Scientist: The target is bacterial thioredoxin 1: MSYTSRYTPETLSRDELDQSTGPKVIEFGTNWCGICQGAQADIKAAMDNHPDVPHVKVEDGKGRRLGRTFGVKLWPTLIFLKDSKEIARVVRPEGSSDIEDALLKIH

The starting antibody Fv, numbered sequentially along each chain, is: VH: QVQLVQSGAEVKKPGASVKVSCKASGYTFTDYIMHWVRQAPGQGLEWMGRIDPDYGDTKYAPRLQDRVTMTRDTSTSTVYMELSSLRSEDTAVYYCAREYDQLSMEYWGQGTTVTVSS VL: DVVMTQSPLSLPVTLGQPASISCKSSQSFNTIFNSGQLHWFQQRPGQSPRRLIYKVSDRDSGVPDRFSGSGSGTDFTLKISRVEAEDVGVYYCMQYLQEPFTFGQGTRLEIK

Co-folded model of the target and the binder:
């Protein structure tokens, strides 16, 4: 399965996420965001070490609600969920180690 | 209407500290990142750092990280920038600037002149 | 840190003539994903900076259409098709590619 750097419009509501189970990573950003693009290699490296954790890339910004329900202000922001509960978040990662540390908390 | 009103000019001696305020109005204070940028006389612009006024989270430029502190008071919609161990090269105009949707600094304060002289 | 290099640093222009300001980045903006967060600011004498153009080419509200931005990769340009007296000031490019954010040295535009 090939990695993609592309963010897409949300397909799940916050209520639907609040009913989900297991580990999950929700990544908020935009396709035109330079910092998002610069972070993709580190995000990919960390997520490749955890292929069993779902990773959803969701567009945020004007007219988008899901990121706002998590209080997202900076891109990229990764939200690490376990059984619908936010366990950790990483804002504008500068390497893969913080992402890997957060992934270990939700397994 | 978005307004960023900064505190008045300051004159300081080397080794002292300065704290500049930036009062925001015309928008929901906690929804937007605030930046600080400075400009030495006759020089260009230098990014100092940013604060998320909702949580108080900060990121500072590495060159200033050990001397700068940014805080906020949500009850007065005010952001503060404190620079310690002042040197003559810290003489500059200090600006606060609000970011919108990660498109950089859309609205700027009027600037605060800080003069460091022996 | 990403280094932004502007040229010229001083730009005397006759009223009504075009002006062009170059900005070069030490790191490439990834234009394949259309992610060029290269911004231009204008600082008139005695005033705070004002954002002029964002994302390479998008004009801010109230910016006249004689201002245009272009470029990709490492090379970006701000153009003024016909310089007016109120255009006097210093122009800065800024990269929003990575923190710490950095500005070019500035280009001082003057009427000669």
């Amino acid at each position: 399965m090939s990695y993609t750097s592309r963010y897409t419009p949300e397909t799940l509501s916050r209520d639907e996420l609040d009913q989900s189970t297991g580990p999950k990573v929700i990544e908020f950003g935009t396709n035109w965001c330079g910092i998002c693009q610069g972070a993709q290699a580190d995000i990919k490296a960390a997520m490749d070490n955890h292929p069993d954790v779902p990773h959803v890339k969701v567009e945020d910004g004007k007219g988008r609600r899901l990121g706002r329900t998590f209080g997202v202000k900076l891109w990229p922001t990764l939200i690490f969920l376990k059984d619908s509960k936010e366990i950790a978040r990483v804002v504008r990662p500068e390497g893969s180690s913080d992402i890997e540390d957060a992934l270990l908390k939700i397994h | 209407q978005v307004q960023l009103v900064q505190s008045g000019a300051e004159v300081k001696k080397p080794g002292a500290s300065v704290k500049v305020s930036c009062k925001a109005s015309g928008y929901t204070f906690t929804d937007y990142i605030m930046h600080w940028v400075r400009q030495a006389p006759g020089q260009g612009l230098e990014w100092m750092g940013r604060i998320d006024p909702d949580y108080g989270d900060t990121k500072y430029a590495p060159r200033l990280q050990d001397r700068v502190t940014m805080t906020r008071d949500t009850s007065t919609s005010t952001v503060y920038m404190e620079l310690s161990s002042l040197r003559s090269e810290d003489t500059a105009v200090y600006y606060c600037a609000r970011e919108y949707d990660q498109l950089s600094m859309e609205y700027w304060g009027q600037g605060t002149t800080v003069t460091v002289s022996s | 840190d990403v280094v932004m290099t502007q040229s010229p640093l001083s730009l005397p222009v006759t009223l009504g003539q075009p002006a062009s300001i170059s900005c070069k980045s030490s790191q490439s903006f990834n234009t394949i994903f259309n992610s060029g967060q290269l911004h231009w600011f204008q600082q008139r004498p005695g005033q705070s900076p004002r954002r002029l153009i964002y994302k390479v080419s998008d004009r801010d509200s109230g910016v006249p259409d004689r201002f245009s931005g272009s470029g990709s990769g490492t090379d970006f340009t701000l153009k003024i098709s016909r310089v007016e007296a109120e255009d006097v000031g210093v122009y800065y490019c800024m990269q929003y590619l990575q923190e710490p954010f950095t500005f070019g040295q500035g280009t001082r535009l003057e009427i000669k």

Colleague: All the structures and binding effects we discuss are computed predictions, not measurements.

Scientist: Heavy-chain Arg50 rests against target Leu74, close to the like-charged target Arg92. Is binding better after Arg50Thr, or not?

Colleague: It's predicted to be far worse, with no reliable placement on the target. Arginine's long reach may matter more than the charge repulsion.

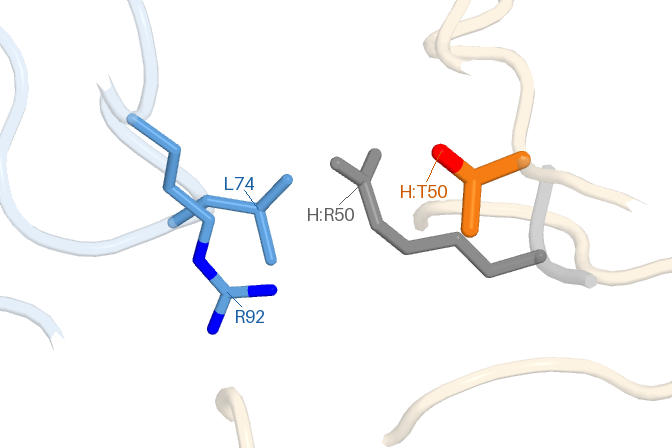
Heavy-chain Arg50Thr near target Leu74 and Arg92, with the old side chain gray, the new orange and target residues blue. The close-ups each come from a single predicted structure, whose polar contacts are dashed; only those that persist from model to model count as bonds in the text.

Scientist: Heavy-chain Tyr55 grazes target Lys73. Is Tyr55Phe worth pursuing?

Colleague: Not for binding, which is predicted to stay similar. Phenylalanine brushes target Gly71, Lys73 and Arg89, while heavy-chain Gln102 loses its hydrogen bond to target Trp75. The hydroxyl seems dispensable.

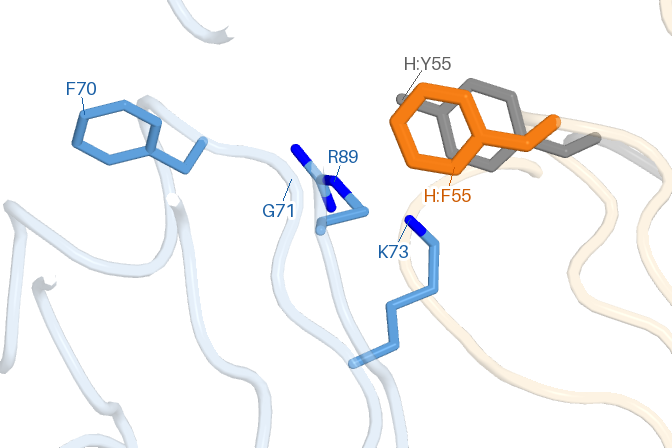
Heavy-chain Tyr55Phe with target Gly71, Lys73 and Arg89.

Scientist: Heavy-chain Tyr100 lies against target Lys62. Could Tyr100Asp weaken the interaction?

Colleague: Yes, a large loss is expected, and no convincing complex emerges. A complementary charge apparently cannot replace the ring's packing.

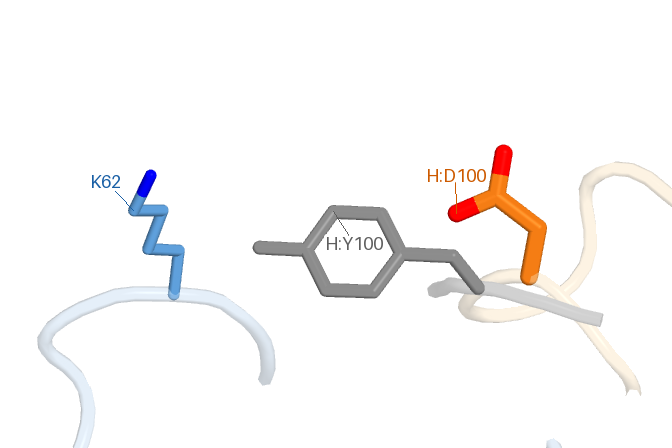
Heavy-chain Tyr100Asp with target Lys62.

Scientist: Light-chain Gln37 touches target Trp32 and hydrogen-bonds to the backbone of target Gly34. Is Gln37Asn a gain, a loss or neutral?

Colleague: A predicted gain, so this mutant becomes the working design. Asparagine bonds to the backbones of both residues, and heavy-chain Tyr100 gains a hydrogen bond to target Arg68. The shorter amide probably fits this stretch of backbone better.

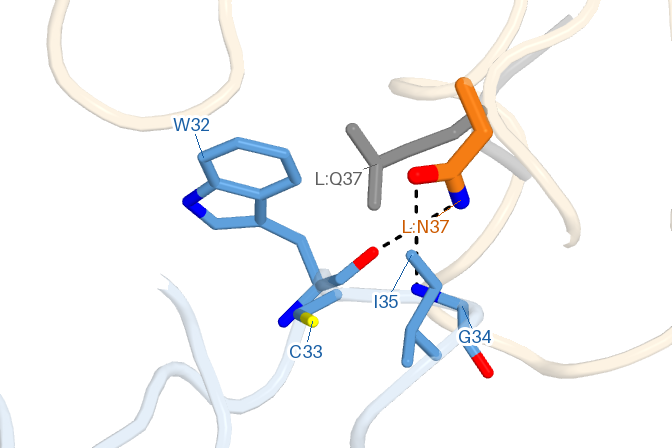
Light-chain Gln37Asn with target Trp32 and Gly34.

Scientist: Heavy-chain Tyr32 only skims target Lys73. Does Tyr32Asn compromise recognition?

Colleague: Yes, modelled binding is worse. Asparagine skims the same lysine, and heavy-chain Gln102 gains contact with target Leu74, so the contacts don't explain the loss.

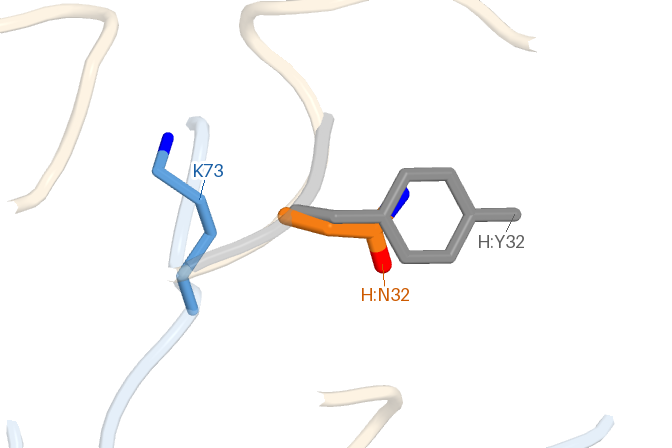
Heavy-chain Tyr32Asn with target Lys73.

Scientist: Back to heavy-chain Arg50, against target Leu74. How's binding affected by Arg50Gln?

Colleague: Very negatively in the prediction, which finds no dependable bound arrangement. With threonine and glutamine both falling short, the position seems to need arginine's length or charge.

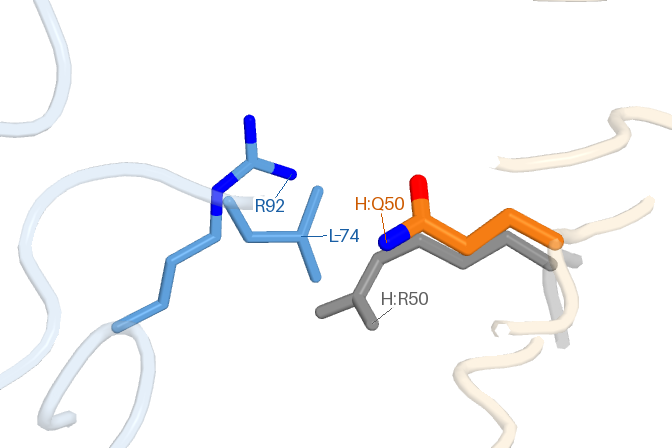
Heavy-chain Arg50Gln with target Leu74 and Arg92.

Scientist: Light-chain Phe33 leans on target Arg6, Asn31 and Trp32. Is binding better after Phe33Glu?

Colleague: Predicted better, yes, and the swap is kept. Glutamate still contacts target Asn31 and Trp32 and adds a backbone-to-backbone hydrogen bond with Asn31. Light-chain Thr31 now meets target Trp32, and light-chain Ile32 meets target Ser5 and Arg6. The loop may settle closer, outweighing repulsion from nearby target Glu59.

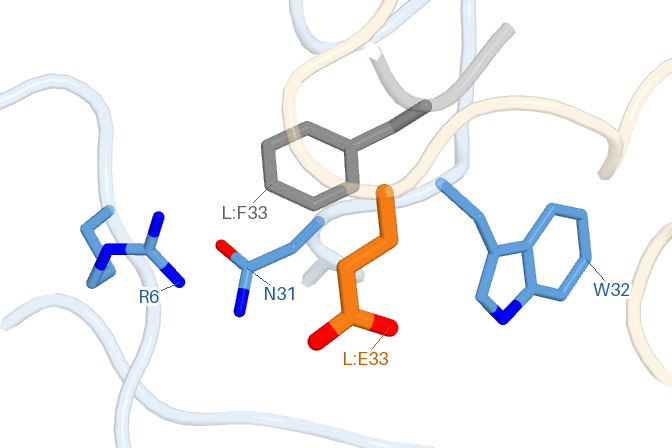
Light-chain Phe33Glu with target Arg6, Asn31 and Trp32.

Scientist: Heavy-chain Asp52 sits against target Lys73 in a salt bridge. Is Asp52Ala worth pursuing?

Colleague: No, computed binding is far worse, and the placement is uncertain. Alanine cannot pair with the lysine's charge, which is the likely cost.

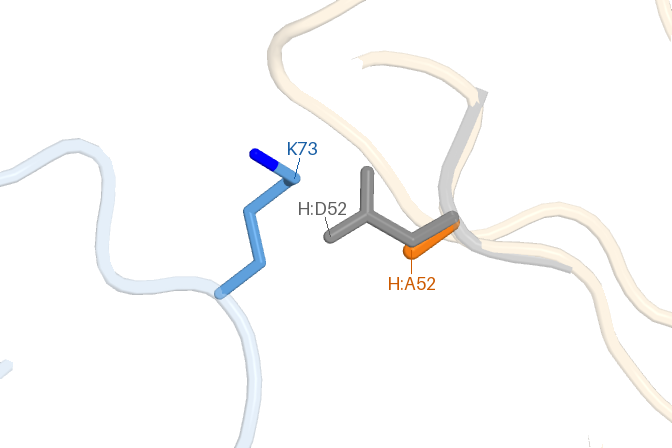
Heavy-chain Asp52Ala laid onto the earlier design's pose, with target Lys73.

Scientist: Next is heavy-chain Tyr55Asn + light-chain Asn34Leu + light-chain Gly36Lys + light-chain Gln98Lys. The first two positions lack steady target contacts, while the others graze target Trp32 and Ile35, respectively. Could this weaken the interaction?

Colleague: Unlikely; it's predicted to strengthen it, and all four join the working design. Leucine nestles against target Trp32 and Gln37, while the other three remain peripheral. Light-chain Thr31 and Ile32 lose some contacts. Hydrophobic cover for the tryptophan may help, but no single swap can take the credit.

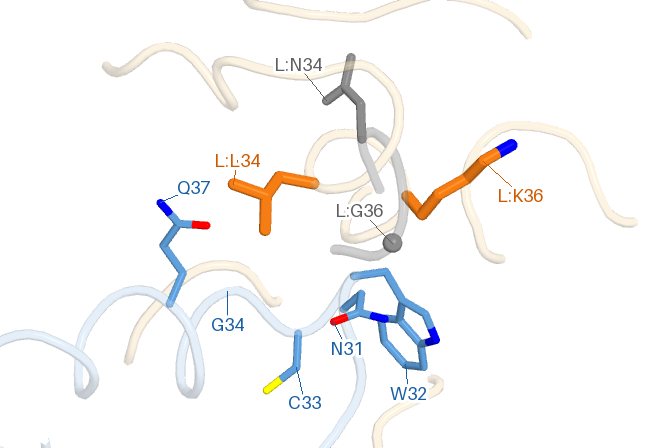
Light-chain Asn34Leu + Gly36Lys with target Trp32 and Gln37.

Scientist: Now heavy-chain Gln102Phe + light-chain Glu33Leu + light-chain Asn37Val + light-chain Lys98Tyr. The glutamine hydrogen-bonds to target Trp75 and Arg92, the glutamate now pairs with target Arg6, the asparagine bonds to target Trp32, and the lysine brushes target Ile35. Gain, loss or neutral?

Colleague: A large predicted loss, without a trustworthy complex. Removing several polar contacts together is a plausible cause, though the swaps can't be separated.

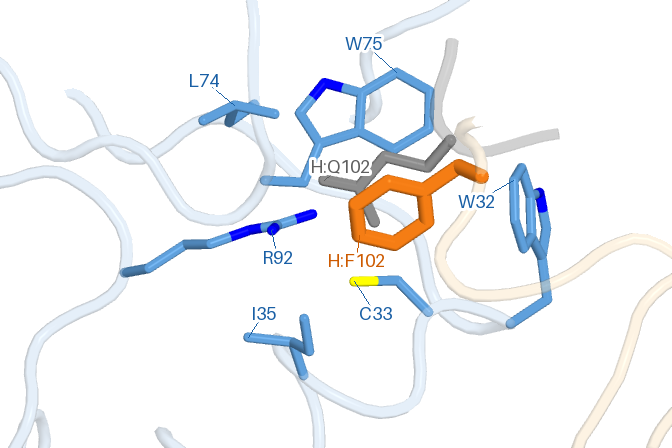
Heavy-chain Gln102Phe with target Trp32, Trp75 and Arg92.

Scientist: Heavy-chain Ile33 fits against target Lys73 and Leu74. Does Ile33Leu compromise recognition?

Colleague: Yes, severely, according to the prediction. Leucine retains only target Leu74. Light-chain Tyr96 loses its hydrogen bond to target Arg92, and light-chain Leu97 and Phe101 lose contacts with target Ile35. The altered branching may shift how both chains sit.

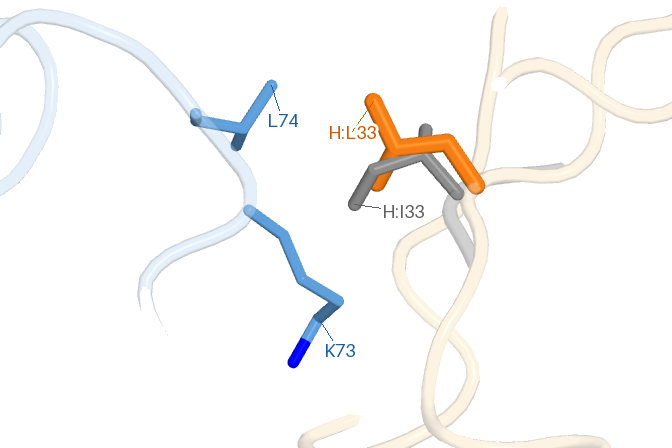
Heavy-chain Ile33Leu with target Lys73 and Leu74.

Scientist: Heavy-chain Gln102 rests on target Trp75, bonding to its backbone and to target Arg92. How's binding affected by Gln102Tyr alone?

Colleague: Predicted binding drops sharply, with no clear docking. The ring is probably too bulky to reproduce the amide's hydrogen bonds.

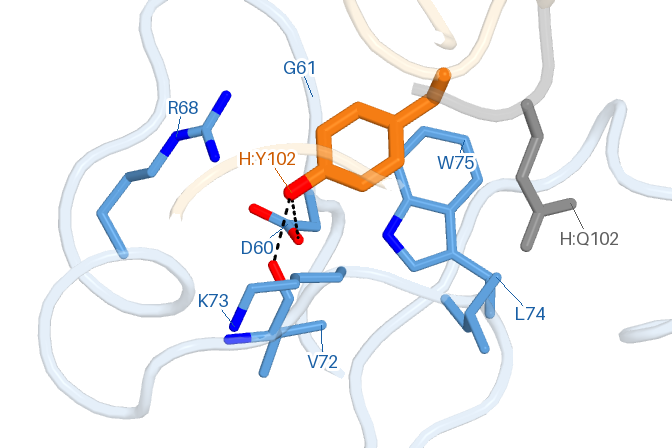
Heavy-chain Gln102Tyr with target Arg68, Leu74 and Trp75.

Scientist: Consider light-chain Glu33Thr + Asn37Met + Lys55Val + Leu97Glu. In order, the old residues engage target Arg6, the Trp32 backbone, Trp32 again and the Ile35 backbone. Is binding better, or not?

Colleague: It's expected to be much worse, and no reliable structure results. Losing the salt bridge and disturbing the contacts around target Trp32 could explain it, but no swap is isolated.

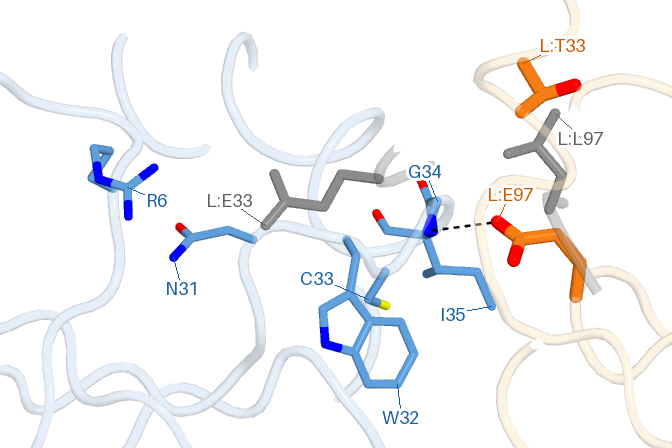
Light-chain Leu97Glu + Glu33Thr with target Arg6, Trp32 and Ile35.

Scientist: Return to heavy-chain Gln102, which links target Trp75 and Arg92. Is Gln102Glu worth pursuing?

Colleague: No, it's predicted to bind far worse. Yet glutamate keeps the backbone bond, touches target Leu74 and Trp75, and forms a salt bridge with target Arg92. Those contacts don't explain the drop; burying a charge may cost more than the pairing returns.

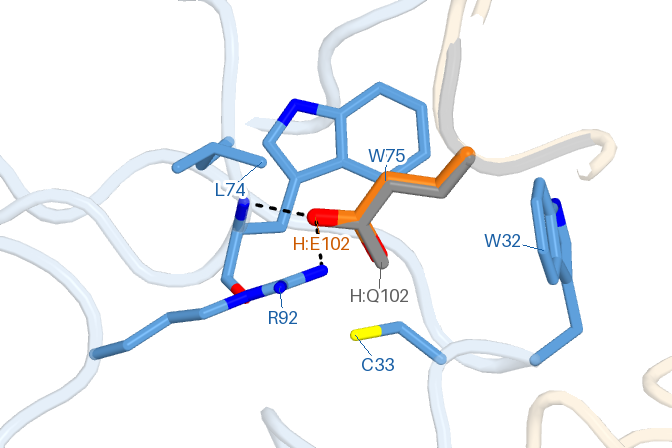
Heavy-chain Gln102Glu with target Leu74, Trp75 and Arg92.

Scientist: Could the shorter acid, heavy-chain Gln102Asp, weaken binding at that same link?

Colleague: Yes, modelled binding weakens greatly. Aspartate touches target Trp75 and pairs with target Arg92 but lacks the backbone bond, and light-chain Leu34 loses target Trp32. With both acids and tyrosine faring poorly, a neutral amide seems preferred.

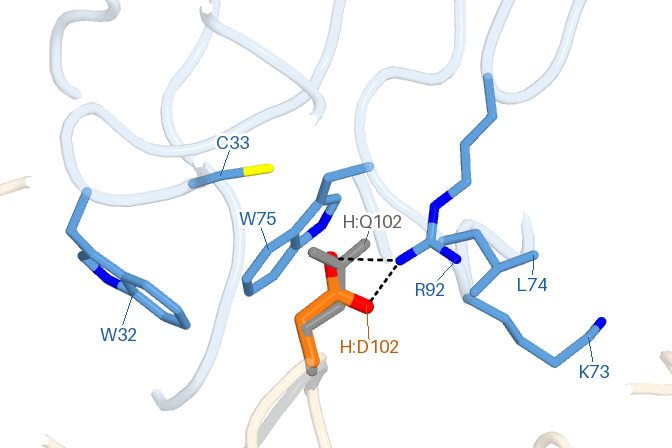
Heavy-chain Gln102Asp with target Trp75 and Arg92.

Scientist: Light-chain Phe101 presses on target Ile35. Would you label Phe101Leu a gain, a loss or neutral?

Colleague: A computed gain, and it enters the working design. Leucine has no steady target contact itself, but heavy-chain Arg50 gains packing with target Leu74, heavy-chain Gln102 with target Trp32, and light-chain Tyr96 with target Ile35. The smaller side chain may let its neighbors settle in.

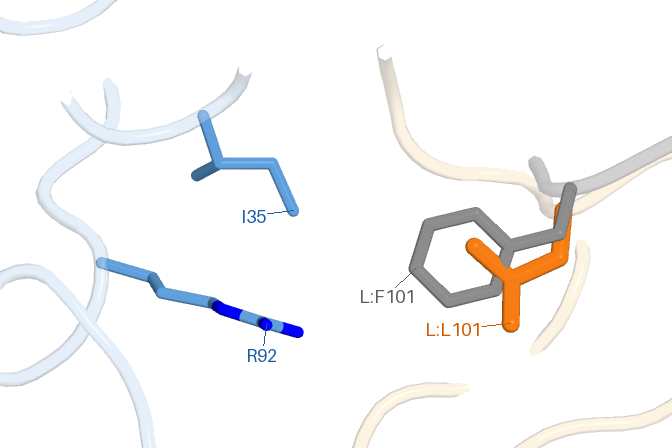
Light-chain Phe101Leu with target Ile35 and Arg92.

Scientist: Heavy-chain Lys59 forms a salt bridge with target Glu94. Does Lys59Tyr compromise recognition?

Colleague: No, predicted recognition is about the same, so lysine stays. Tyrosine only brushes target Glu94, suggesting that this bridge contributes little.

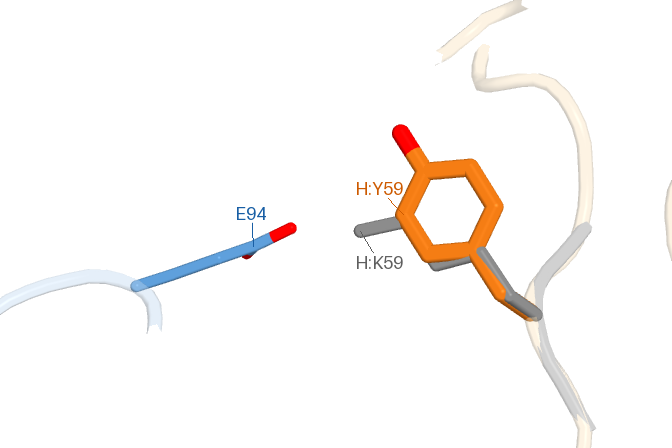
Heavy-chain Lys59Tyr with target Glu94.

Scientist: Which design comes out best overall?

Colleague: The one with heavy-chain Tyr55Asn and light-chain Phe33Glu + Asn34Leu + Gly36Lys + Gln37Asn + Gln98Lys + Phe101Leu. It's predicted to bind far better than the start, with a confidently modelled interface.

Its sequence is: VH: QVQLVQSGAEVKKPGASVKVSCKASGYTFTDYIMHWVRQAPGQGLEWMGRIDPDNGDTKYAPRLQDRVTMTRDTSTSTVYMELSSLRSEDTAVYYCAREYDQLSMEYWGQGTTVTVSS VL: DVVMTQSPLSLPVTLGQPASISCKSSQSFNTIELSKNLHWFQQRPGQSPRRLIYKVSDRDSGVPDRFSGSGSGTDFTLKISRVEAEDVGVYYCMQYLKEPLTFGQGTRLEIK

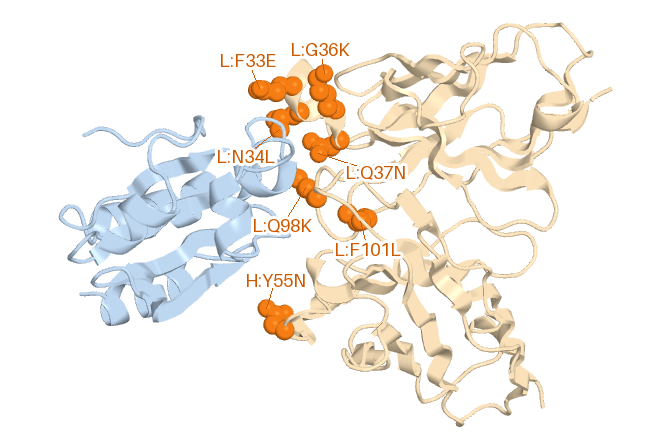
The final complex, with the target pale blue, the binder pale orange and side chains that differ from the start as orange spheres.

Scientist: So what does this target want from a binder?

Colleague: On the heavy chain, the predictions favor keeping beta-branched Ile33, long, basic Arg50 and acidic Asp52 around target Lys73 and Leu74. They also favor tyrosines at heavy-chain positions 32 and 100, and the neutral amide of heavy-chain Gln102 between target Trp75 and Arg92.

On the light chain, they favor an acid at 33 near target Arg6, a short amide at 37 for the backbone of target Trp32, and possibly leucine at 34 against that tryptophan. Leucine is preferred to phenylalanine at light-chain 101, leaving light-chain Tyr96, Leu97 and Glu99 to engage the patch formed by target Ile35 and Arg92.

They argue against rings or acids at heavy-chain 102, different branching at heavy-chain 33, and stripping several polar contacts at once. A new salt bridge alone is no assurance of better predicted binding.